# Reading a minibinder's interface with a sulfhydryl oxidase

The starting design is a 71-residue minibinder with three helices and a long loop between the second and third. It sits against a sulfhydryl oxidase from Neoptera, possibly a single domain of that protein. All structures and binding effects here are computed predictions, and none is a measurement.

Target sequence: MEHNCPLNRVQLGYHTWNLLHTMVANYPDEPSPQKQEDIYQFFKLLARLYPCQACGRDFSHLLTQRPPVTNSQNTLSEWLCSIHNDVNQKIGKSIFDCNRVNERWRDGWNDGSCDQI

Starting design: GKTYMEREDDDIAFMRANVDKLPDPANREALEKALRAMEYGGAADSDDPNRAGGLSFEEIRALLEELRAMQ

Here is the predicted structure of the unmutated complex.
Amino acid sequence: MEHNCPLNRVQLGYHTWNLLHTMVANYPDEPSPQKQEDIYQFFKLLARLYPCQACGRDFSHLLTQRPPVTNSQNTLSEWLCSIHNDVNQKIGKSIFDCNRVNERWRDGWNDGSCDQI
Amino acid sequence: GKTYMEREDDDIAFMRANVDKLPDPANREALEKALRAMEYGGAADSDDPNRAGGLSFEEIRALLEELRAMQ
């Protein structure tokens, strides 16, 4: 059956995580103070405006416990990875090794499997 | 009227309240896993957008209809 329906919450989450990880993978290594404030406010607003209100409340609580680490691309990406792992643990999924976050989202796996031909 | 997401909220709440009524213990376990994924991971599930836990959304719908029929 061909789909032309609105996304369900699992599909929305899948695309949202892809967006967020890609965004932080492209965050500057030495961000300006304004960029640091912008990304911090972005995550707060994302949590408040997310269409699944229960999901947004859960994310807001995580942000309060562990605010974004905005001082570099690497620390922001590792922070997002750790937040993602908190959610994965709650839903019974495997934990991702956050030491490999840049291989997954910025550089591609170092075995060449992501190389363009 | 309710949005698609709000109707999904209602369906999840209904399945959570009634999952223990499924007669097959394997189906109860599978639906429990799917419910956790949907309740906590709506923003967070990056493995397979077409499944929750181990169930496809067609399989989840079939279990929902089974539970509705027991009302």
């Amino acid at each position: 059956m061909e789909h032309n329906c609105p996304l369900n919450r699992v599909q929305l989450g899948y695309h949202t995580w892809n967006l967020l990880h890609t965004m932080v993978a492209n965050y500057p290594d030495e961000p300006s103070p304004q960029k640091q404030e912008d990304i911090y406010q972005f995550f707060k607003l994302l949590a408040r405006l997310y269409p699944c209100q229960a999901c947004g409340r859960d994310f807001s609580h995580l942000l309060t416990q562990r605010p974004p680490v905005t001082n570099s691309q690497n620390t922001l990406s590792e922070w997002l990875c750790s937040i993602h792992n908190d959610v994965n643990q709650k839903i019974g999924k495997s934990i991702f090794d956050c030491n490999r976050v840049n291989e997954r989202w910025r550089d591609g796996w170092n075995d060449g499997s992501c190389d363009q031909i | 009227g309710k949005t698609y997401m709000e109707r999904e909220d209602d369906d999840i709440a209904f399945m959570r309240a009634n999952v223990d009524k499924l007669p097959d213990p394997a189906n109860r376990e599978a639906l429990e896993k799917a419910l956790r994924a949907m309740e906590y991971g709506g923003a967070a599930d990056s493995d397979d957008p077409n499944r929750a836990g181990g169930l496809s959304f067609e399989e989840i719908r079939a279990l929902l209809e089974e539970l509705r029929a027991m009302q």

The binder's first helix lies near the target's N-terminus. Binder Tyr4 rests on target Pro6, while binder Met5, Glu8, Asp9 and Ile12 surround target Arg9. Both acids form salt bridges with that arginine, and Glu8 also hydrogen-bonds to its backbone.

In the binder's loop, Tyr40 leans on target Lys90 and Ile91, Asp47 pairs with target Lys93, and Pro49 meets target Gln11 and Tyr14. From the third helix, binder Phe57 reaches target Asn8 and Val10.

Each step makes one or more replacements in the running best, which begins as this design, and is judged against it.

## Step 1: D48E

What happens when an acid in the binder's loop grows by one carbon?

Result: D48E is about level with the running best by the score. Neither Asp48 nor Glu48 keeps steady contact with the target, so the extra reach finds no partner. Binder Pro49 loses its contact with target Gln11, at no evident cost. The replacement is not kept.

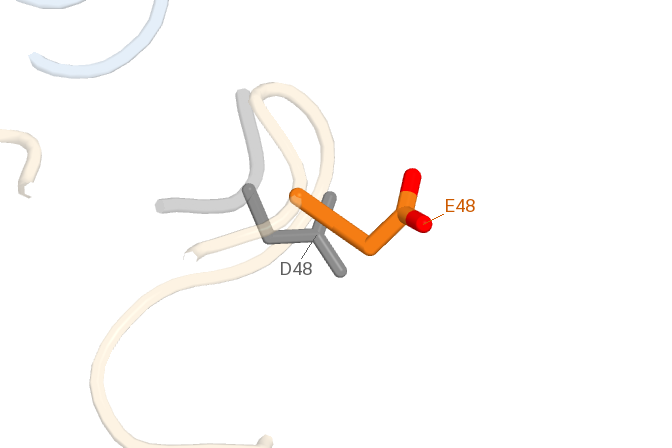
The D48E site, with no target residue near enough to draw; close-ups show the old side chain in gray, the new one in orange and target residues in blue. Dashes in these pictures mark polar contacts in a single prediction; the text counts only contacts that most of the models share.

## Step 2: I12D+D48F

Suppose the first helix gains an acid and the loop trades one for an aromatic ring. How does the design fare?

Result: The pair is expected to reduce affinity. Binder Ile12 lay against target Arg9, whereas Asp48 had no regular partner. The variant cannot be placed on the target with confidence, so there are no new contacts to read. Losing the isoleucine's packing is a plausible cause, but this step cannot separate the two replacements.

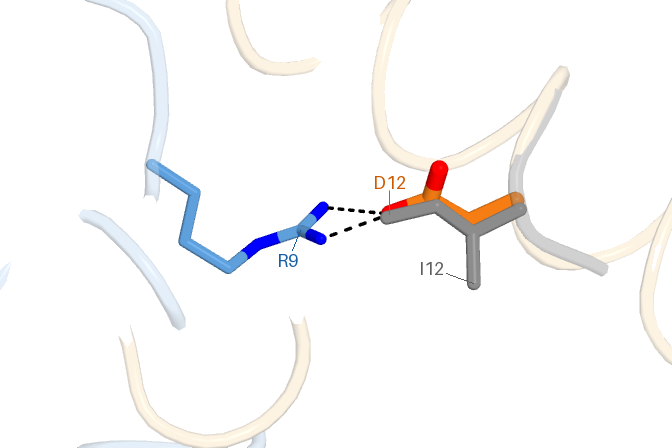
I12D beside target Arg9.

## Step 3: E39N+A43Y

What follows from a neutral amide in the second helix and a tyrosine in the loop?

Result: The score hardly moves. Binder Ala43 only grazed target Trp17, while Tyr43 settles against Trp17, Phe59 and Val87. Asn39 brushes target Ala54 and Asp58, where Glu39 made no lasting contact. This hydrophobic patch can evidently house a ring, but the added contact brings the pair no net gain, and the starting design stays.

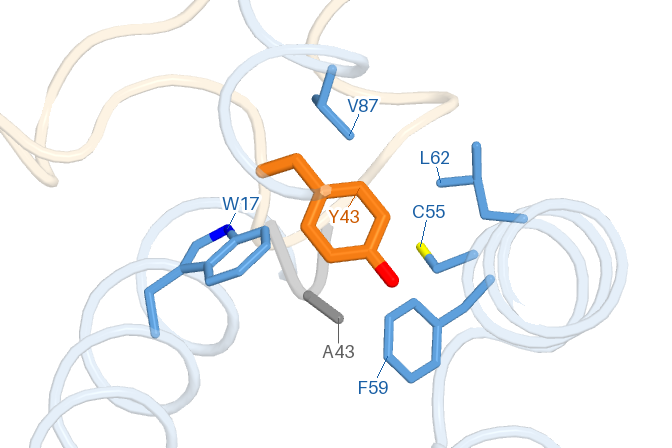
A43Y among target Trp17, Phe59 and Val87, with the old binder overlaid on the new pose.

## Step 4: I12D

An acid near an arginine might form a salt bridge, while an isoleucine offers a nonpolar surface. Which serves better here?

Result: I12D alone is inferior by the score. Binder Ile12's contact with target Arg9 gives way to an uncertain placement of the whole binder, so this replacement could account for step 2 by itself. Arginine has a hydrocarbon stem as well as a charged tip. With binder Glu8 and Asp9 already serving the tip, a third acid probably adds repulsion and leaves the stem less covered.

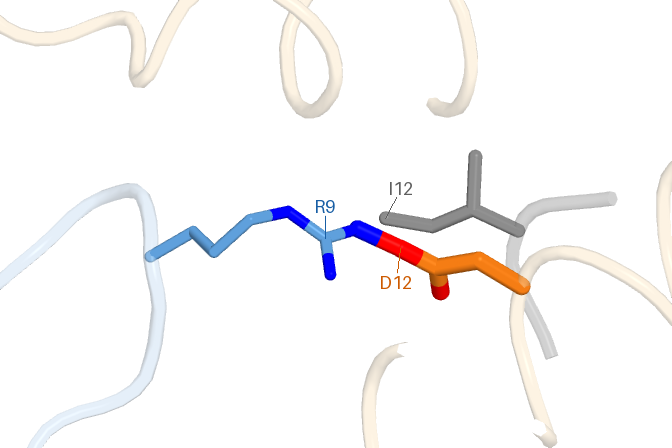
The single replacement I12D next to target Arg9.

## Step 5: A37F+A43G

What if one alanine, in the second helix, becomes much larger and another, in the loop, loses its side chain?

Result: No appreciable change in affinity is predicted. Binder Phe37 lies against target Ile91 and Lys93, where alanine only skimmed Ile91. Gly43 makes glancing contact with target Trp17, His84, Asn88 and Ile91. The ring's packing might be offset by a more flexible loop, or both changes may matter little. Neither is carried forward.

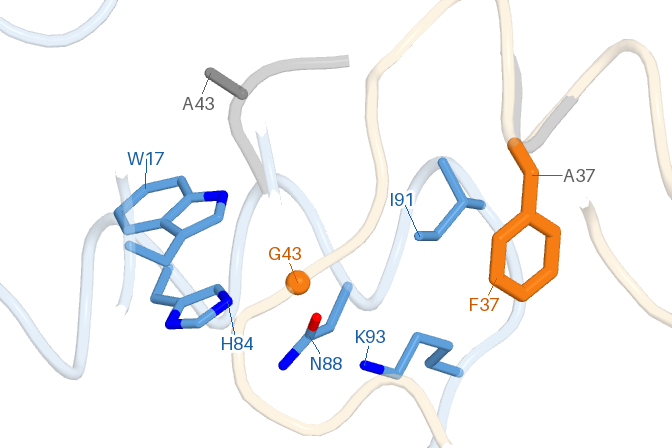
A37F+A43G near target Trp17, His84, Asn88, Ile91 and Lys93, with the old binder overlaid on the new pose.

## Step 6: G42I+A44F+R51E

How does the loop respond to two bulky hydrophobic residues and a charge reversal?

Result: This variant roughly ties with the running best. Binder Ile42 reaches target Phe59, where glycine had no steady contact. Phe44 rests on target Gly13 and Trp17, whereas Ala44 lightly met His84, Asn88 and Lys93. Binder position 51 only brushes target Val10 with either charge, and binder Gly41 gains a backbone hydrogen bond to target Asp58. The contacts do not explain why these additions yield no benefit. The starting design remains.

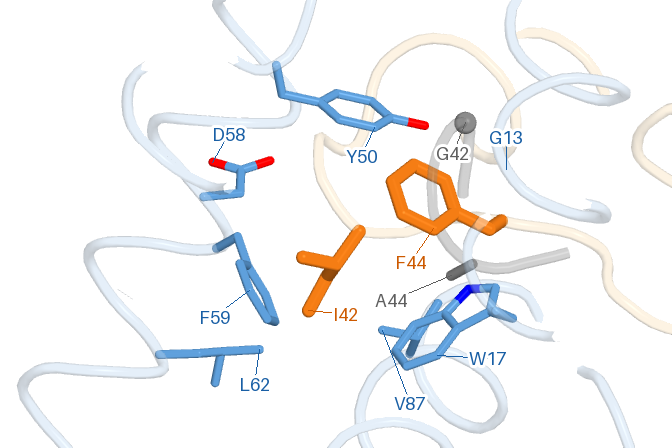
G42I and A44F with target Gly13, Trp17, Asp58 and Phe59.

## Step 7: E8Q+R36D+A43R

What do charge changes in the first helix, the second helix and the loop do together?

Result: They are expected to reduce affinity, and the binder's position becomes unreliable. Glutamine cannot reproduce binder Glu8's salt bridge with target Arg9. Arg43 brings a charge to where alanine grazed hydrophobic target Trp17, and Asp36 replaces an arginine that only just reached target Lys90 and Ile91. Any of the three could contribute.

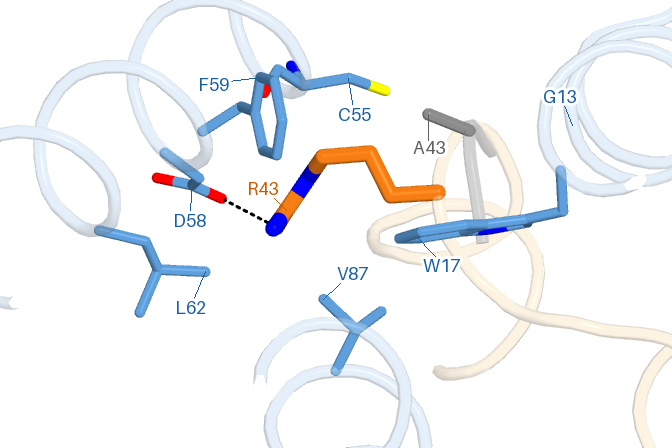
A43R with target Trp17, Asp58, Phe59 and Val87.

## Step 8: E8I+A44V+D47E

Now binder position 8 turns hydrophobic and two loop residues grow a little. What should we expect?

Result: By the score, this variant is inferior, and the starting design stays. No trustworthy pose emerges. Isoleucine cannot form binder Glu8's salt bridge to target Arg9, Val44 adds bulk near target His84, Asn88 and Lys93, and Glu47 lengthens the acid that paired with Lys93. Both variants lacking Glu8 fare worse, which suggests that it matters, though neither isolates it.

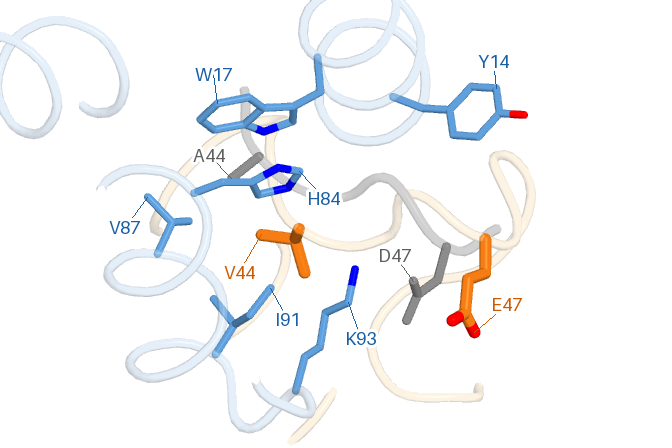
A44V and D47E near target Tyr14, Trp17, His84, Ile91 and Lys93, with the variant overlaid on the earlier design's pose.

## Step 9: R36Y

What does a tyrosine do in place of the second helix's Arg36?

Result: Predicted affinity is essentially unchanged. Binder Arg36 was at the fringe of target Lys90 and Ile91; Tyr36 presses against both and hydrogen-bonds to the Lys90 backbone. However, binder Tyr40 loses those same two partners. One tyrosine seems simply to take over from the other, and the replacement is set aside.

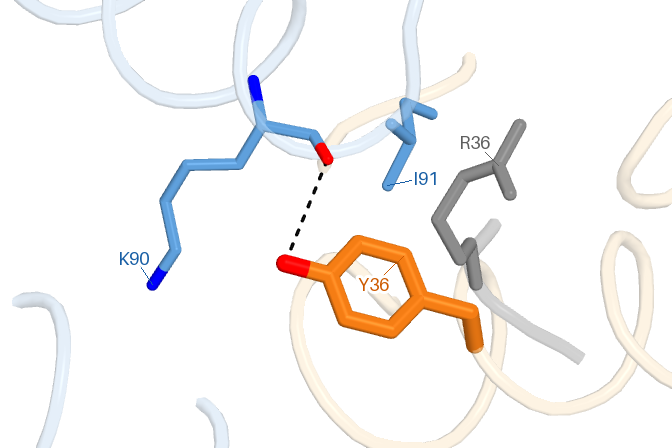
R36Y beside target Lys90 and Ile91.

## Step 10: M5L+A43P

What comes of a branched side chain in the first helix and a proline in the loop?

Result: M5L+A43P is far superior by the score and becomes the running best. Binder Leu5 keeps methionine's contact with target Arg9 and adds Asn8 and Pro51. Where alanine grazed target Trp17, Pro43 nestles among Thr16, Trp17, Tyr50 and Phe59, and its backbone hydrogen-bonds to Trp17. Binder Tyr40 also gains target Phe59 and Val87, and binder Asp9 gains target Gln53.

Proline offers a compact nonpolar ring and restricts the backbone, so it may seat the loop in a way that tyrosine and glycine did not. Leucine's broader contact may help too, and the credit cannot be divided.

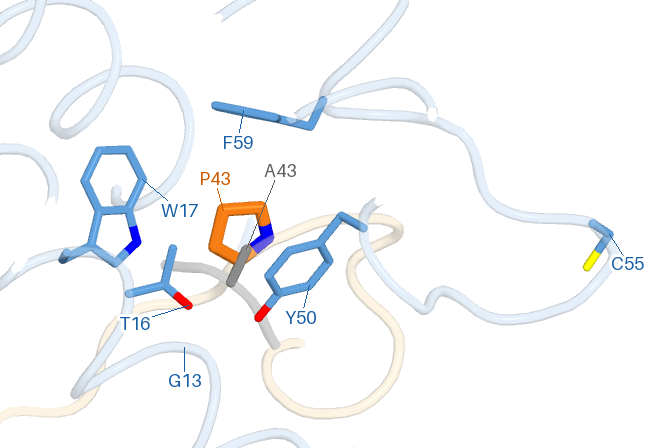
A43P among target Thr16, Trp17, Tyr50 and Phe59.

## Step 11: L5S+P49A

What if the first helix's Leu5 and the loop's Pro49 both become smaller?

Result: A large reduction in affinity is expected, so both replacements are dropped. Binder Ser5 scarcely reaches target Arg9, where leucine covered Asn8, Arg9 and Pro51. Ala49 keeps target Tyr14 but loses Gln11. Elsewhere, binder Tyr4 lets go of target Leu7, binder Tyr40 leaves target Phe59, and binder Arg36 loses a hydrogen bond to the target's Lys90 backbone. Less nonpolar surface and a looser loop are both plausible causes.

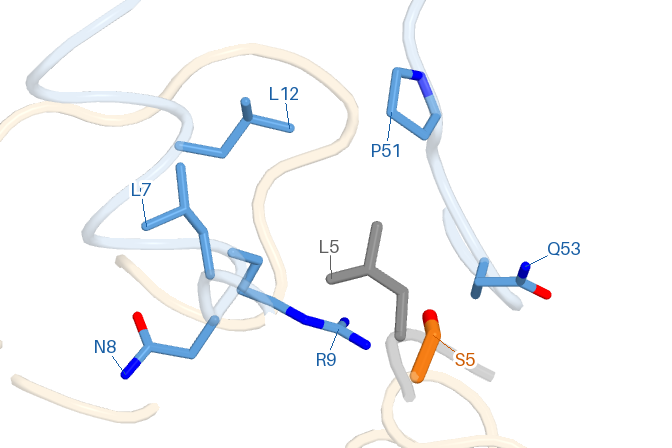
L5S with target Asn8, Arg9 and Pro51.

## Step 12: G42D

How does an acid behave just before the loop's new proline?

Result: G42D is far inferior by the score and is not kept. Binder Gly42 lay lightly against target Tyr50, Cys52 and Phe59. Asp42 instead hydrogen-bonds to target Trp17, contacts Ile91 and forms a salt bridge with Lys93, and the pose shifts. Binder Met38 and Pro43 reach target Val10, but binder Tyr40 loses target Phe59, and binder Gly41 loses its backbone hydrogen bond with target Asp58.

The new bonds apparently come at the expense of the loop's seating. Isoleucine was tolerated here in step 6, in a different loop sequence, so charge or the neighbouring proline may matter more than size alone.

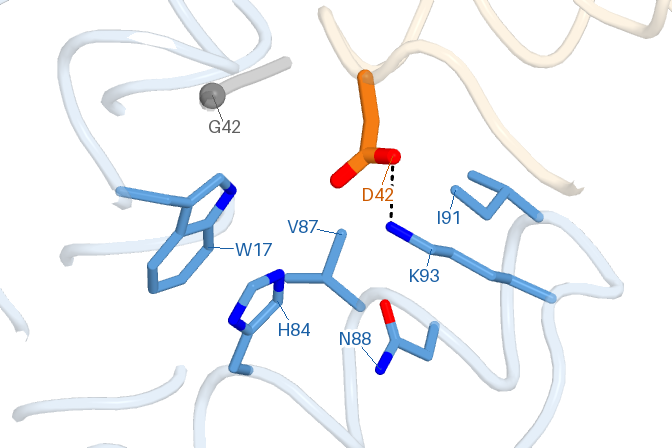
G42D near target Trp17, Ile91 and Lys93, with the old binder overlaid on the new pose.

## Step 13: A30G+A37V+A62E

Three helical alanines change at once. What is the net effect?

Result: The trio is expected to enhance affinity, and all three join the running best. Binder Val37, in the second helix, rests firmly on target Ile91, which alanine only skimmed. Binder positions 30 and 62 have no steady target contact before or after. A snug hydrophobic fit is the visible explanation, but phenylalanine also reached Ile91 in step 5 without a net gain, and the other two replacements could act indirectly.

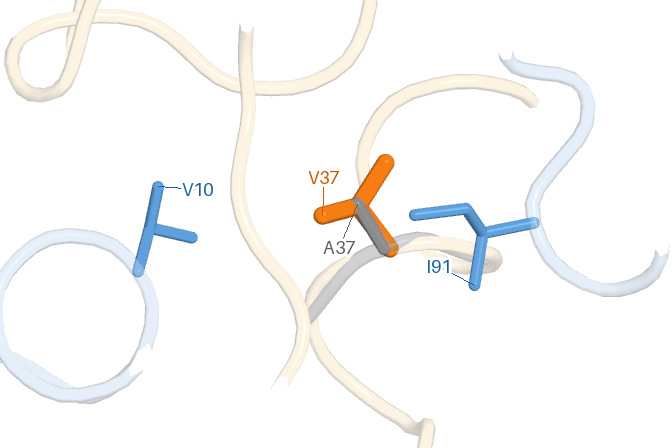
A37V with target Val10 and Ile91.

## Step 14: E39Y+Y40L

Where the second helix meets the loop, what happens if the tyrosine moves back one position and leucine takes its place?

Result: The score puts this variant far below the running best, which stands. Binder Tyr40 spanned target Asp58, Phe59, Val87, Lys90 and Ile91; Leu40 retains only the last two. Tyr39 finds no steady partner, whereas Glu39 brushed Asp58. Binder Met38 gains target Arg9, but binder Arg36 and Gly41 lose hydrogen bonds to the target's backbone, and binder Val37 leaves Ile91. Leucine is probably too short to bridge this surface, though the change at position 39 may share responsibility.

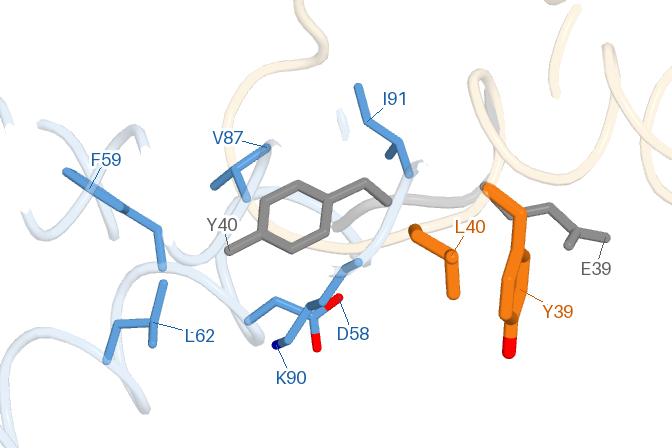
E39Y+Y40L with target Asp58, Phe59, Val87, Lys90 and Ile91.

## Step 15: F57A

What is the effect of trimming the third helix's phenylalanine to a methyl group?

Result: F57A is superior by the score and becomes the running best. Binder Phe57 lay against target Asn8 and Val10, while Ala57 has no lasting contact with the target. The contacts do not explain the gain. Perhaps removing the ring lets the rest of the binder settle better, or alanine suits the helix.

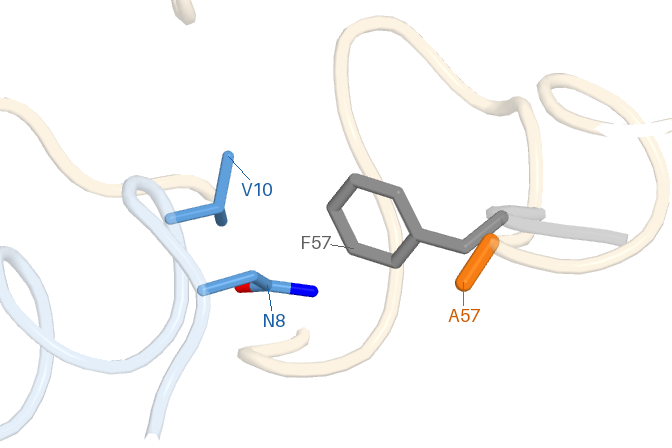
F57A near target Asn8 and Val10.

## Step 16: E39V

What does valine do at the second helix's Glu39, on the edge of the interface?

Result: E39V is expected to reduce affinity greatly and is not kept. Binder Glu39 just reached target Asp58, and Val39 just reaches Ala54 and Cys55. The larger changes lie elsewhere. Binder Glu8 regains its salt bridge with target Arg9, and binder Ile12 and Met38 gain contact with that arginine. Meanwhile binder Glu6 loses target Gln53, and binder Tyr40 loses target Phe59 and Val87.

A hydrophobic residue here may disturb how Tyr40 is presented. That would fit both the tolerance of polar asparagine in step 3 and the loss with tyrosine in step 14, although each came with another replacement.

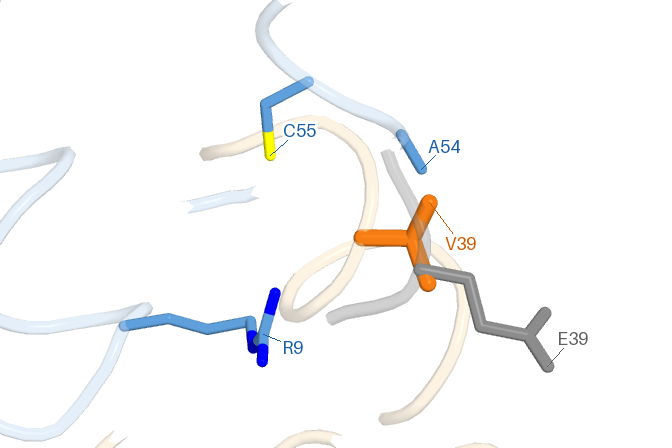
E39V with target Arg9, Ala54 and Cys55.

## The final design

The overall best comes from step 15 and carries M5L+A30G+A37V+A43P+F57A+A62E. It is far superior to the start by the score, and its interface is predicted with confidence.

Final design: GKTYLEREDDDIAFMRANVDKLPDPANREGLEKALRVMEYGGPADSDDPNRAGGLSAEEIRELLEELRAMQ

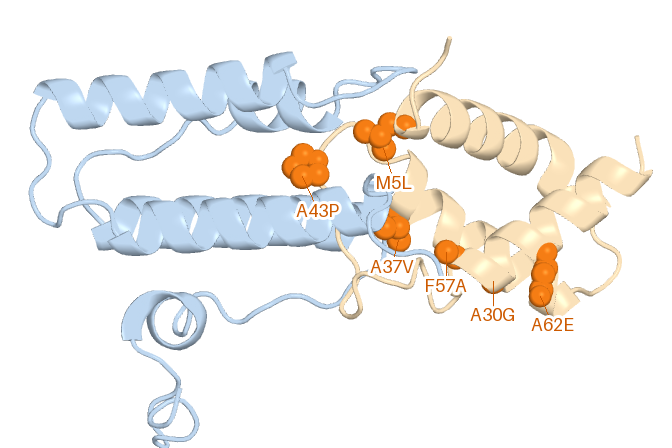
The final complex, with the target in pale blue, the binder in pale orange and the side chains that differ from the start as orange spheres.

## What does this target want from a binder?

Around target Arg9, the predictions favor acids combined with nonpolar cover. Binder Asp9 supplies the salt bridge, Glu8 hydrogen-bonds to the arginine's backbone, and Tyr4 and Leu5 cover the neighbouring surface. They favor isoleucine over aspartate at binder position 12, although Ile12 is not among the final contacts.

Along the binder's loop, they favor a large aromatic at position 40, spanning target Phe59, Val87 and Ile91, and a compact proline at 43 against target Trp17, Tyr50 and Phe59. Between them, binder Gly41 hydrogen-bonds through its backbone to target Asp58 and Phe59. Binder Arg36 bonds to the target's Lys90 backbone, Val37 covers target Ile91, Asp45 and Asp47 pair with target Lys93, and Pro49 rests on target Tyr14. Several of these preferences rest on combined replacements or on the modelled structure alone.

The predictions favor a small residue at binder position 57. They argue against aspartate at 42, valine at 39, and shrinking 5 and 49 together. Extra contacts alone often bring no predicted gain, and every large loss includes binder Tyr40 parting from target Phe59, which makes that contact one to preserve.